The target is 2-haloalkanoic acid dehalogenase from Paenibacillus.

Target sequence: MLIDQAKEVVTVLRKKYKTGLITNGKTNIQYGKIDQIGMRNDFDIIIVSEEAGVKKPDPSIFEMACTALDVRSEECIYIGDHPMNDIEGAFRAGMETIWMQANQPWQDGLTAKPLHTIDQLSKLKELL

Starting nanobody binder, numbered sequentially along the chain: QVQLQESGGGLVQAGGSLRLSCAASGSNFSSQSGGWYRQAPGKLRELVAAIGSDGENKYADSVKGRFTISRDNAKNTVYLQMNSLKAEDTAVYYCNAPVQEGPRRYLYWGQGTQVTVSS

The predicted pose of the binder on its target:
Amino acid sequence: MLIDQAKEVVTVLRKKYKTGLITNGKTNIQYGKIDQIGMRNDFDIIIVSEEAGVKKPDPSIFEMACTALDVRSEECIYIGDHPMNDIEGAFRAGMETIWMQANQPWQDGLTAKPLHTIDQLSKLKELL
Amino acid sequence: QVQLQESGGGLVQAGGSLRLSCAASGSNFSSQSGGWYRQAPGKLRELVAAIGSDGENKYADSVKGRFTISRDNAKNTVYLQMNSLKAEDTAVYYCNAPVQEGPRRYLYWGQGTQVTVSS
Repeated sequence: MLIDQAKEVVTVLRKKYKTGLITNGKTNIQYGKIDQIGMRNDFDIIIVSEEAGVKKPDPSIFEMACTALDVRSEECIYIGDHPMNDIEGAFRAGMETIWMQANQPWQDGLTAKPLHTIDQLSKLKELL
Repeated sequence: QVQLQESGGGLVQAGGSLRLSCAASGSNFSSQSGGWYRQAPGKLRELVAAIGSDGENKYADSVKGRFTISRDNAKNTVYLQMNSLKAEDTAVYYCNAPVQEGPRRYLYWGQGTQVTVSS
């Protein structure tokens, strides 16, 4: 169910936007997960931290995605569920953010101001 | 089968200059965006400079005013001019560039060139 929602949302948004995936983890494991859900070709770029040599929340991995998509960070919206690694990291890299609220609480002291907070990925089709 | 090759690294004294080159070969593509990263021993890879197809550049704070990224589209080459070099600039420097292949972009990396700044 969650996998089907993610694929549908990415497919719809890709009609209007360049899309990317940034994931922390080992290269073979992360590509294996992406292949299992059949989404390898649904993103314009996939960046896995092990092969990139740097990981979220370091601004360098977010800039790597911007270079790969030939966009400026100010033109980007980053969607993620981890307050520090995803939202604060992308915000510090100059992106706008949307926080996908799951079971992780927001951490005090973070500077990011997400444009939206959502609890379902399908809401992205309405907001974007 | 795109290959990126860095060149121009070496040993230089503090205060000196080097110019790095990142030349693309293989399938013909216009390298319109790209970046330079560096990795010092025991550290993670970090952004040094990036250049977009629109000519906008981005620099790490640690190199602003000292390093300049540029490109020569006729030669499919991206350059990094490094001036006023410091010991902390010692690292392996890598270039990358995206290539559109079908519905996806692939990010290609060079093998790296060593820059060593002596005091």

All structures and binding effects here are computed estimates that only experiments could confirm.

Problem: Could R104->W, in CDR3, cost the binder some of its grip on the target?

Solution: Yes, the predicted grip loosens greatly. In the parent, which is the best design so far, R104 rests against target N41 and lies near the like-charged R40. Tryptophan removes that possible repulsion, yet the candidate has no reliably modelled pose. A broad, rigid ring may suit this polar loop poorly. The starting design remains the parent.

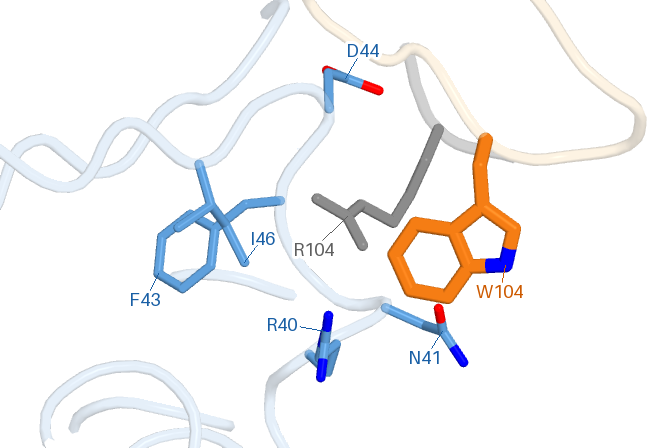
R104->W near target R40, N41 and D44, overlaid on the parent's pose, with the old side chain gray, the new one orange and target residues blue. Only one of the repeated predictions is pictured each time, with dashes for its possible hydrogen bonds; the description keeps to bonds found in a majority of the models.

Problem: Does R105->S, also in CDR3, hurt or help binding?

Solution: It is predicted to hurt badly. Binder R105 lies against target L69, hydrogen-bonds to the backbone of A68 and pairs backbone to backbone with D44, despite the positive K18 nearby. With serine, no dependable pose emerges. Serine could still supply the backbone bond, so the loss of arginine's reach is a likelier cause. R105 stays.

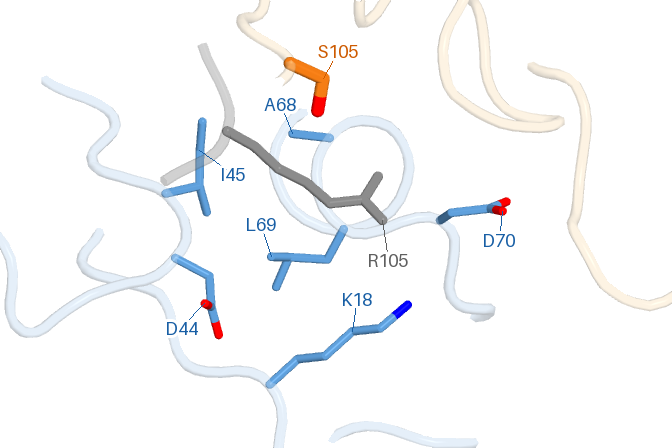
R105->S, overlaid on the parent's pose, near target K18, D44, A68 and L69.

Problem: If the CDR3 mutation P103->R were adopted, would it be worth keeping?

Solution: Yes, predicted binding improves with it. The backbone of binder P103 hydrogen-bonds to target R14, on a helix. Arginine preserves that bond and brings a positive charge close to R14, which would normally be unfavorable. The contacts therefore do not explain the gain. This candidate becomes the parent.

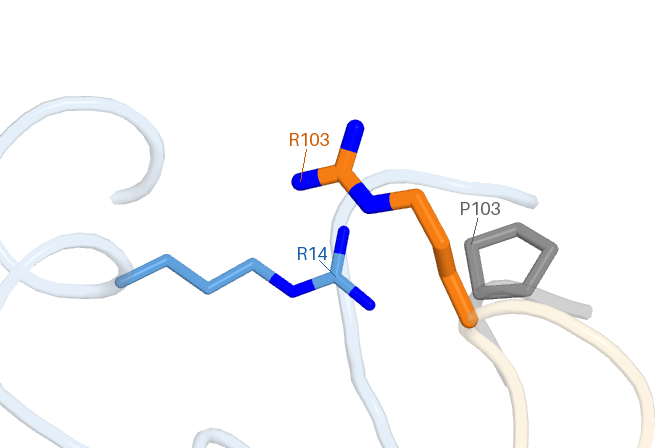
P103->R beside target R14.

Problem: Does binding survive P98->A, in CDR3, intact?

Solution: No, it weakens sharply in the prediction. The binder's proline sits against target T67 and A68, while alanine reaches only A68. Elsewhere, binder Y37 and L47 lose hydrogen bonds to target M64 and S60, and S33 stops leaning on D70. Binder R45 gains contact with target A52, but D54 approaches the like-charged D70. Proline's ring probably both covers the target helix and braces CDR3, so it is retained.

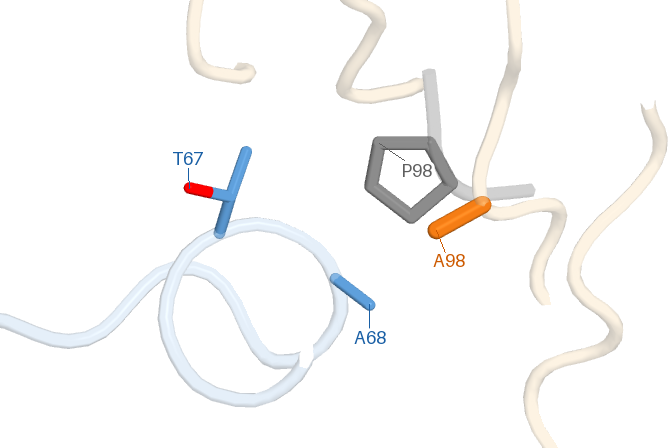
P98->A beside target T67 and A68.

Problem: What would you expect from applying Q32->V, in CDR1, to this parent?

Solution: Expect much weaker binding. Neither glutamine nor valine keeps a steady contact with the target, but binder S33 loses its packing on target D70, A50 leaves E63, and D54 loses its salt bridge to R72. The effect appears indirect, and the contacts at position 32 cannot account for it. The parent is unchanged.

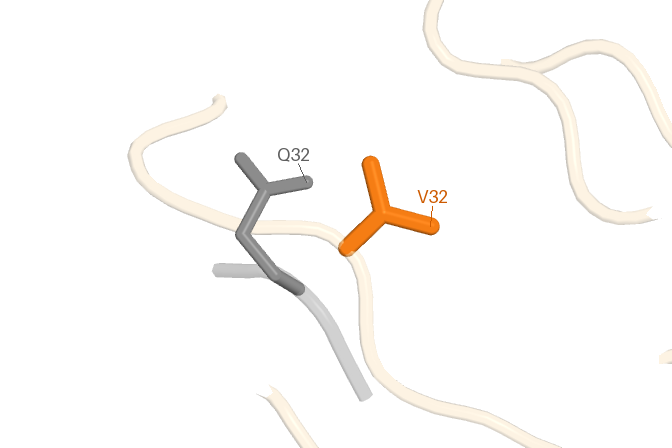
Q32->V, with no target residue near enough to draw.

Problem: Could G34->Y, in CDR1, loosen the binder's hold?

Solution: Yes, the modelled hold loosens drastically. Binder G34 only grazes target T67, and the tyrosine candidate finds no trustworthy pose. There may be too little room for a ring here, or the binder may rely on glycine's backbone freedom. Glycine stays.

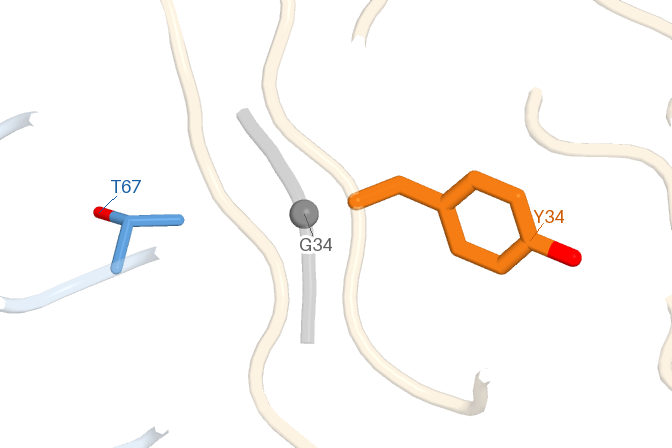
G34->Y next to target T67.

Problem: Does R104->P help or hurt the binder?

Solution: It hurts severely, by prediction. In the present parent, R104 still lies near target R40, and removing the like charge again leaves the pose uncertain. Proline is compact, so excess bulk cannot be the whole story at this position. Like tryptophan, it lacks arginine's flexible, charged arm, and it also constrains the backbone. The mutation is dropped.

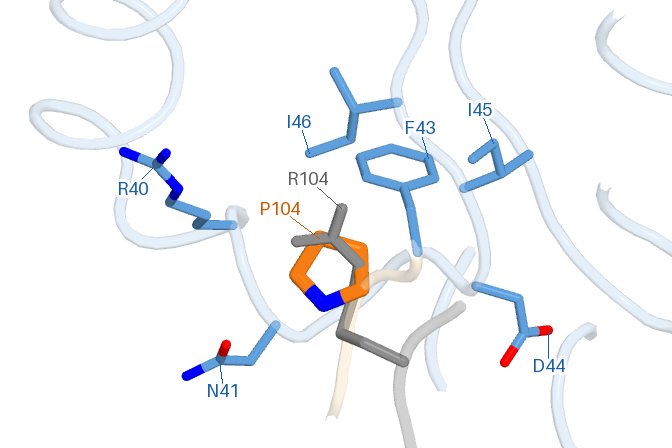
R104->P near target R40, N41, F43 and D44.

Problem: Would R104->Y be worth adopting for binding purposes?

Solution: No, computed binding declines steeply. Tyrosine offers a hydrogen-bonding hydroxyl in place of the charge near target R40, but it too yields no reliable pose. Taken together, the replacements suggest that arginine's flexibility or charge matters here, although its contacts do not reveal how. R104 is kept.

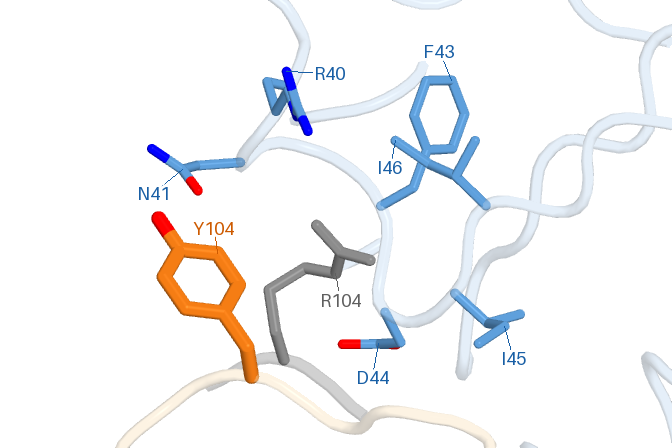
R104->Y, overlaid on the parent's pose, near target R40, N41, F43 and D44.

Problem: Does binding come through S33->F, in CDR1, unharmed?

Solution: No, it is predicted to weaken greatly. Binder S33 hydrogen-bonds to the backbone of target T67 and nestles against D70. Phenylalanine has no hydroxyl for that bond and merely brushes T67. Binder Y37 also loses its bond to target M64, while A50 and E56 lose contact with E63 and R72. The site seems to prefer a small polar group, and serine stays.

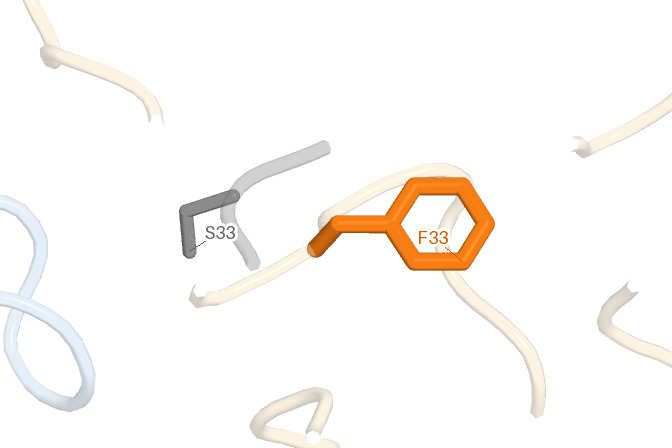
S33->F, with the parent laid onto the new pose and no target residue near enough to draw.

Problem: What would you expect if K58->I were made in CDR2?

Solution: Expect far weaker binding. In the parent, K58 lies along target E63, forms a salt bridge with it, and hydrogen-bonds to S73 and the backbone of A93. Isoleucine's hydrocarbon side chain can make none of those polar links. The binder adopts a different pose, with I58 against target M84, E88, G109 and L110. Lysine probably helps fix the binder's position, and it is retained.

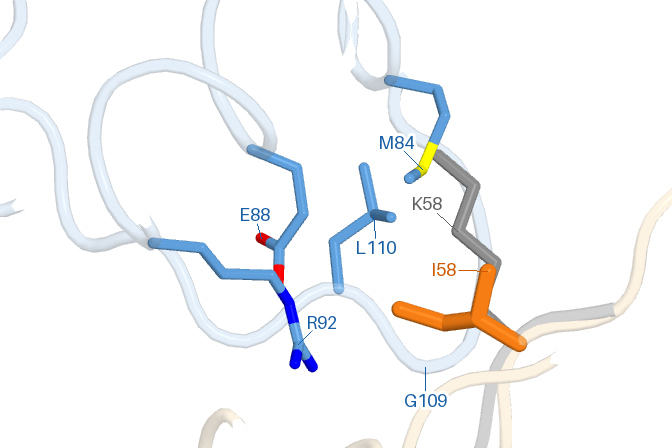
K58->I near target M84, E88, G109 and L110, with the parent laid onto the new pose.

Problem: Could S33->T cost the binder any grip?

Solution: Yes, a great deal of its predicted grip. Threonine keeps a hydroxyl that might replace serine's in bonding to the backbone of target T67, yet no convincing pose results. Its extra methyl group may crowd the space by T67 and D70. Both replacements at position 33 are larger than serine, which suggests a tight size limit. The parent stands.

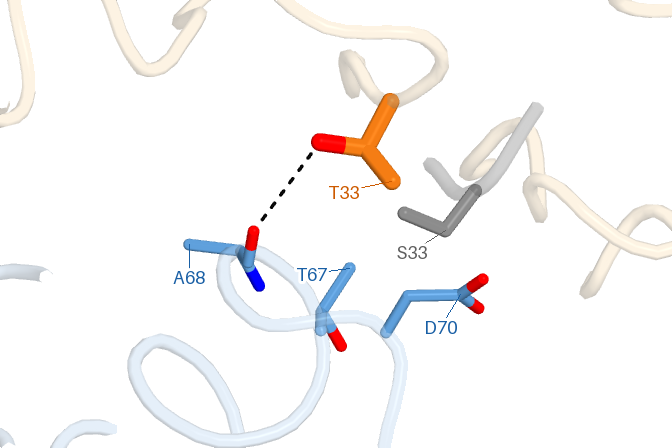
S33->T beside target T67, A68 and D70.

Problem: Does R103->I hurt or help binding to the target?

Solution: It hurts greatly in the model. Binder R103 bonds to target R14 through its backbone. Isoleucine could in principle do the same without the like charge, but the candidate cannot be placed with confidence. Since proline and arginine both support a pose, charge alone is no explanation. Isoleucine's branching close to the backbone may disfavor the loop's shape. R103 stays.

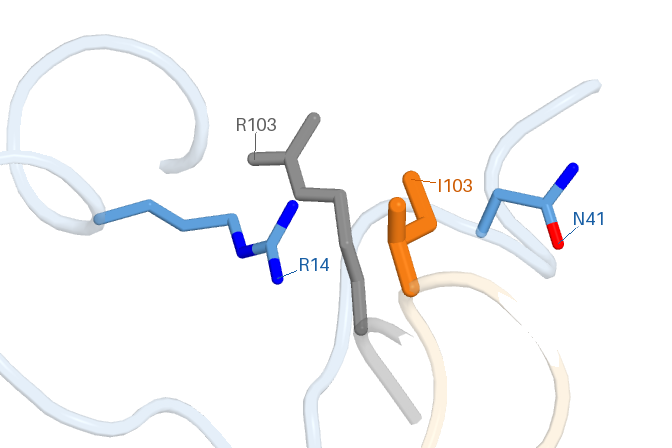
R103->I near target R14 and N41.

Problem: If S53->H were adopted in CDR2, would it earn its place?

Solution: Not especially; predicted binding barely changes. Binder S53 hydrogen-bonds to target D70 through both backbone and side chain, whereas histidine bonds to D70's backbone and rests against the residue. Binder S33 trades its T67 bond and D70 packing for a hydrogen bond to D70, and E56 gains a salt bridge with target R72. These exchanges seem to cancel, so the parent keeps serine.

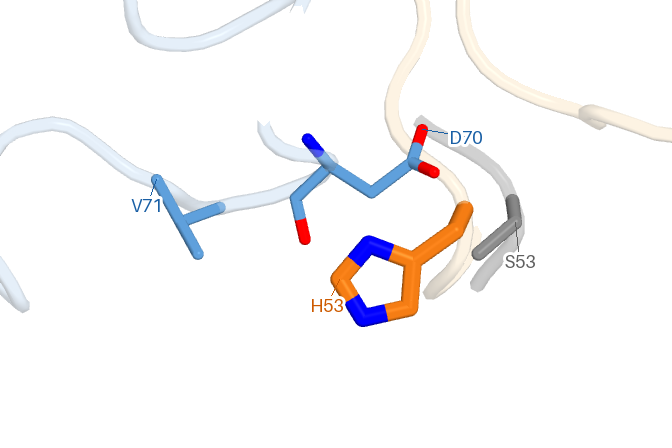
S53->H beside target D70 and V71.

Problem: Does binding survive G52->L, in CDR2, intact?

Solution: Yes, and it is predicted to improve greatly. Binder G52 scarcely reaches target D70, while leucine settles against T67, D70, V71 and R72, where a helix runs into a loop. It probably fills vacant space, since even polar residues offer carbon surfaces to pack against. Binder R105 also gains a hydrogen bond to the backbone of target L69. These gains appear to outweigh the loss of S33's packing on D70, Y37's bond to M64 and A50's contact with E63. This candidate becomes the parent.

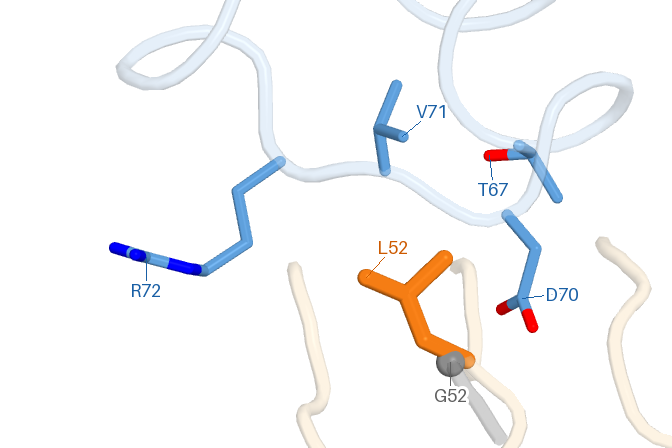
G52->L among target T67, D70, V71 and R72.

Problem: What would you expect from Q32->V on the parent that now carries L52?

Solution: Expect roughly unchanged binding. Position 32 again has no lasting target contact with either side chain, and binder S33 regains its packing on target D70. The same mutation is very costly in the earlier parent, so L52 may steady the interface enough to absorb it. With no clear benefit, valine is not carried forward.

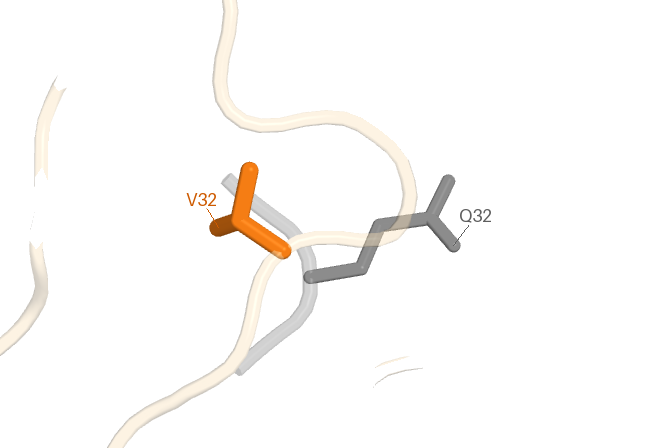
Q32->V in the L52 parent, with no target residue close enough to draw.

The best design overall carries P103->R and G52->L. It has a confidently modelled interface and is predicted to bind far better than the starting nanobody.

Final sequence: QVQLQESGGGLVQAGGSLRLSCAASGSNFSSQSGGWYRQAPGKLRELVAAILSDGENKYADSVKGRFTISRDNAKNTVYLQMNSLKAEDTAVYYCNAPVQEGRRRYLYWGQGTQVTVSS

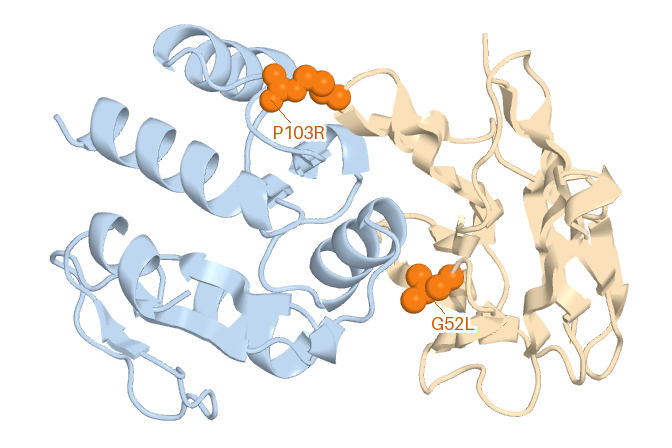
The whole final complex, with the target pale blue, the binder pale orange and the mutated side chains at positions 52 and 103 as orange spheres.

Against this target, the predictions favor a binder that covers the helix from S60 to L69 and the loop from D70 to R72. The clearest gain comes from leucine at binder position 52, filling the junction between them. Around it, the models prefer serine at 33 for the backbone of target T67, glycine at 34, and lysine at 58 for target E63 and E74. Position 53 accepts either serine or histidine beside D70. Binder Y37, L107 and W109 cover target M64, L47 meets S60 and E63, and R45 pairs with G53, though none of these is varied.

In CDR3, the predictions favor proline at 98 against target A68 and arginines at 103, 104 and 105, even with the target's R14, R40 and K18 nearby. They argue against replacing those arginines merely to relieve like charges, enlarging positions 33 or 34, or giving up the charged reach of K58.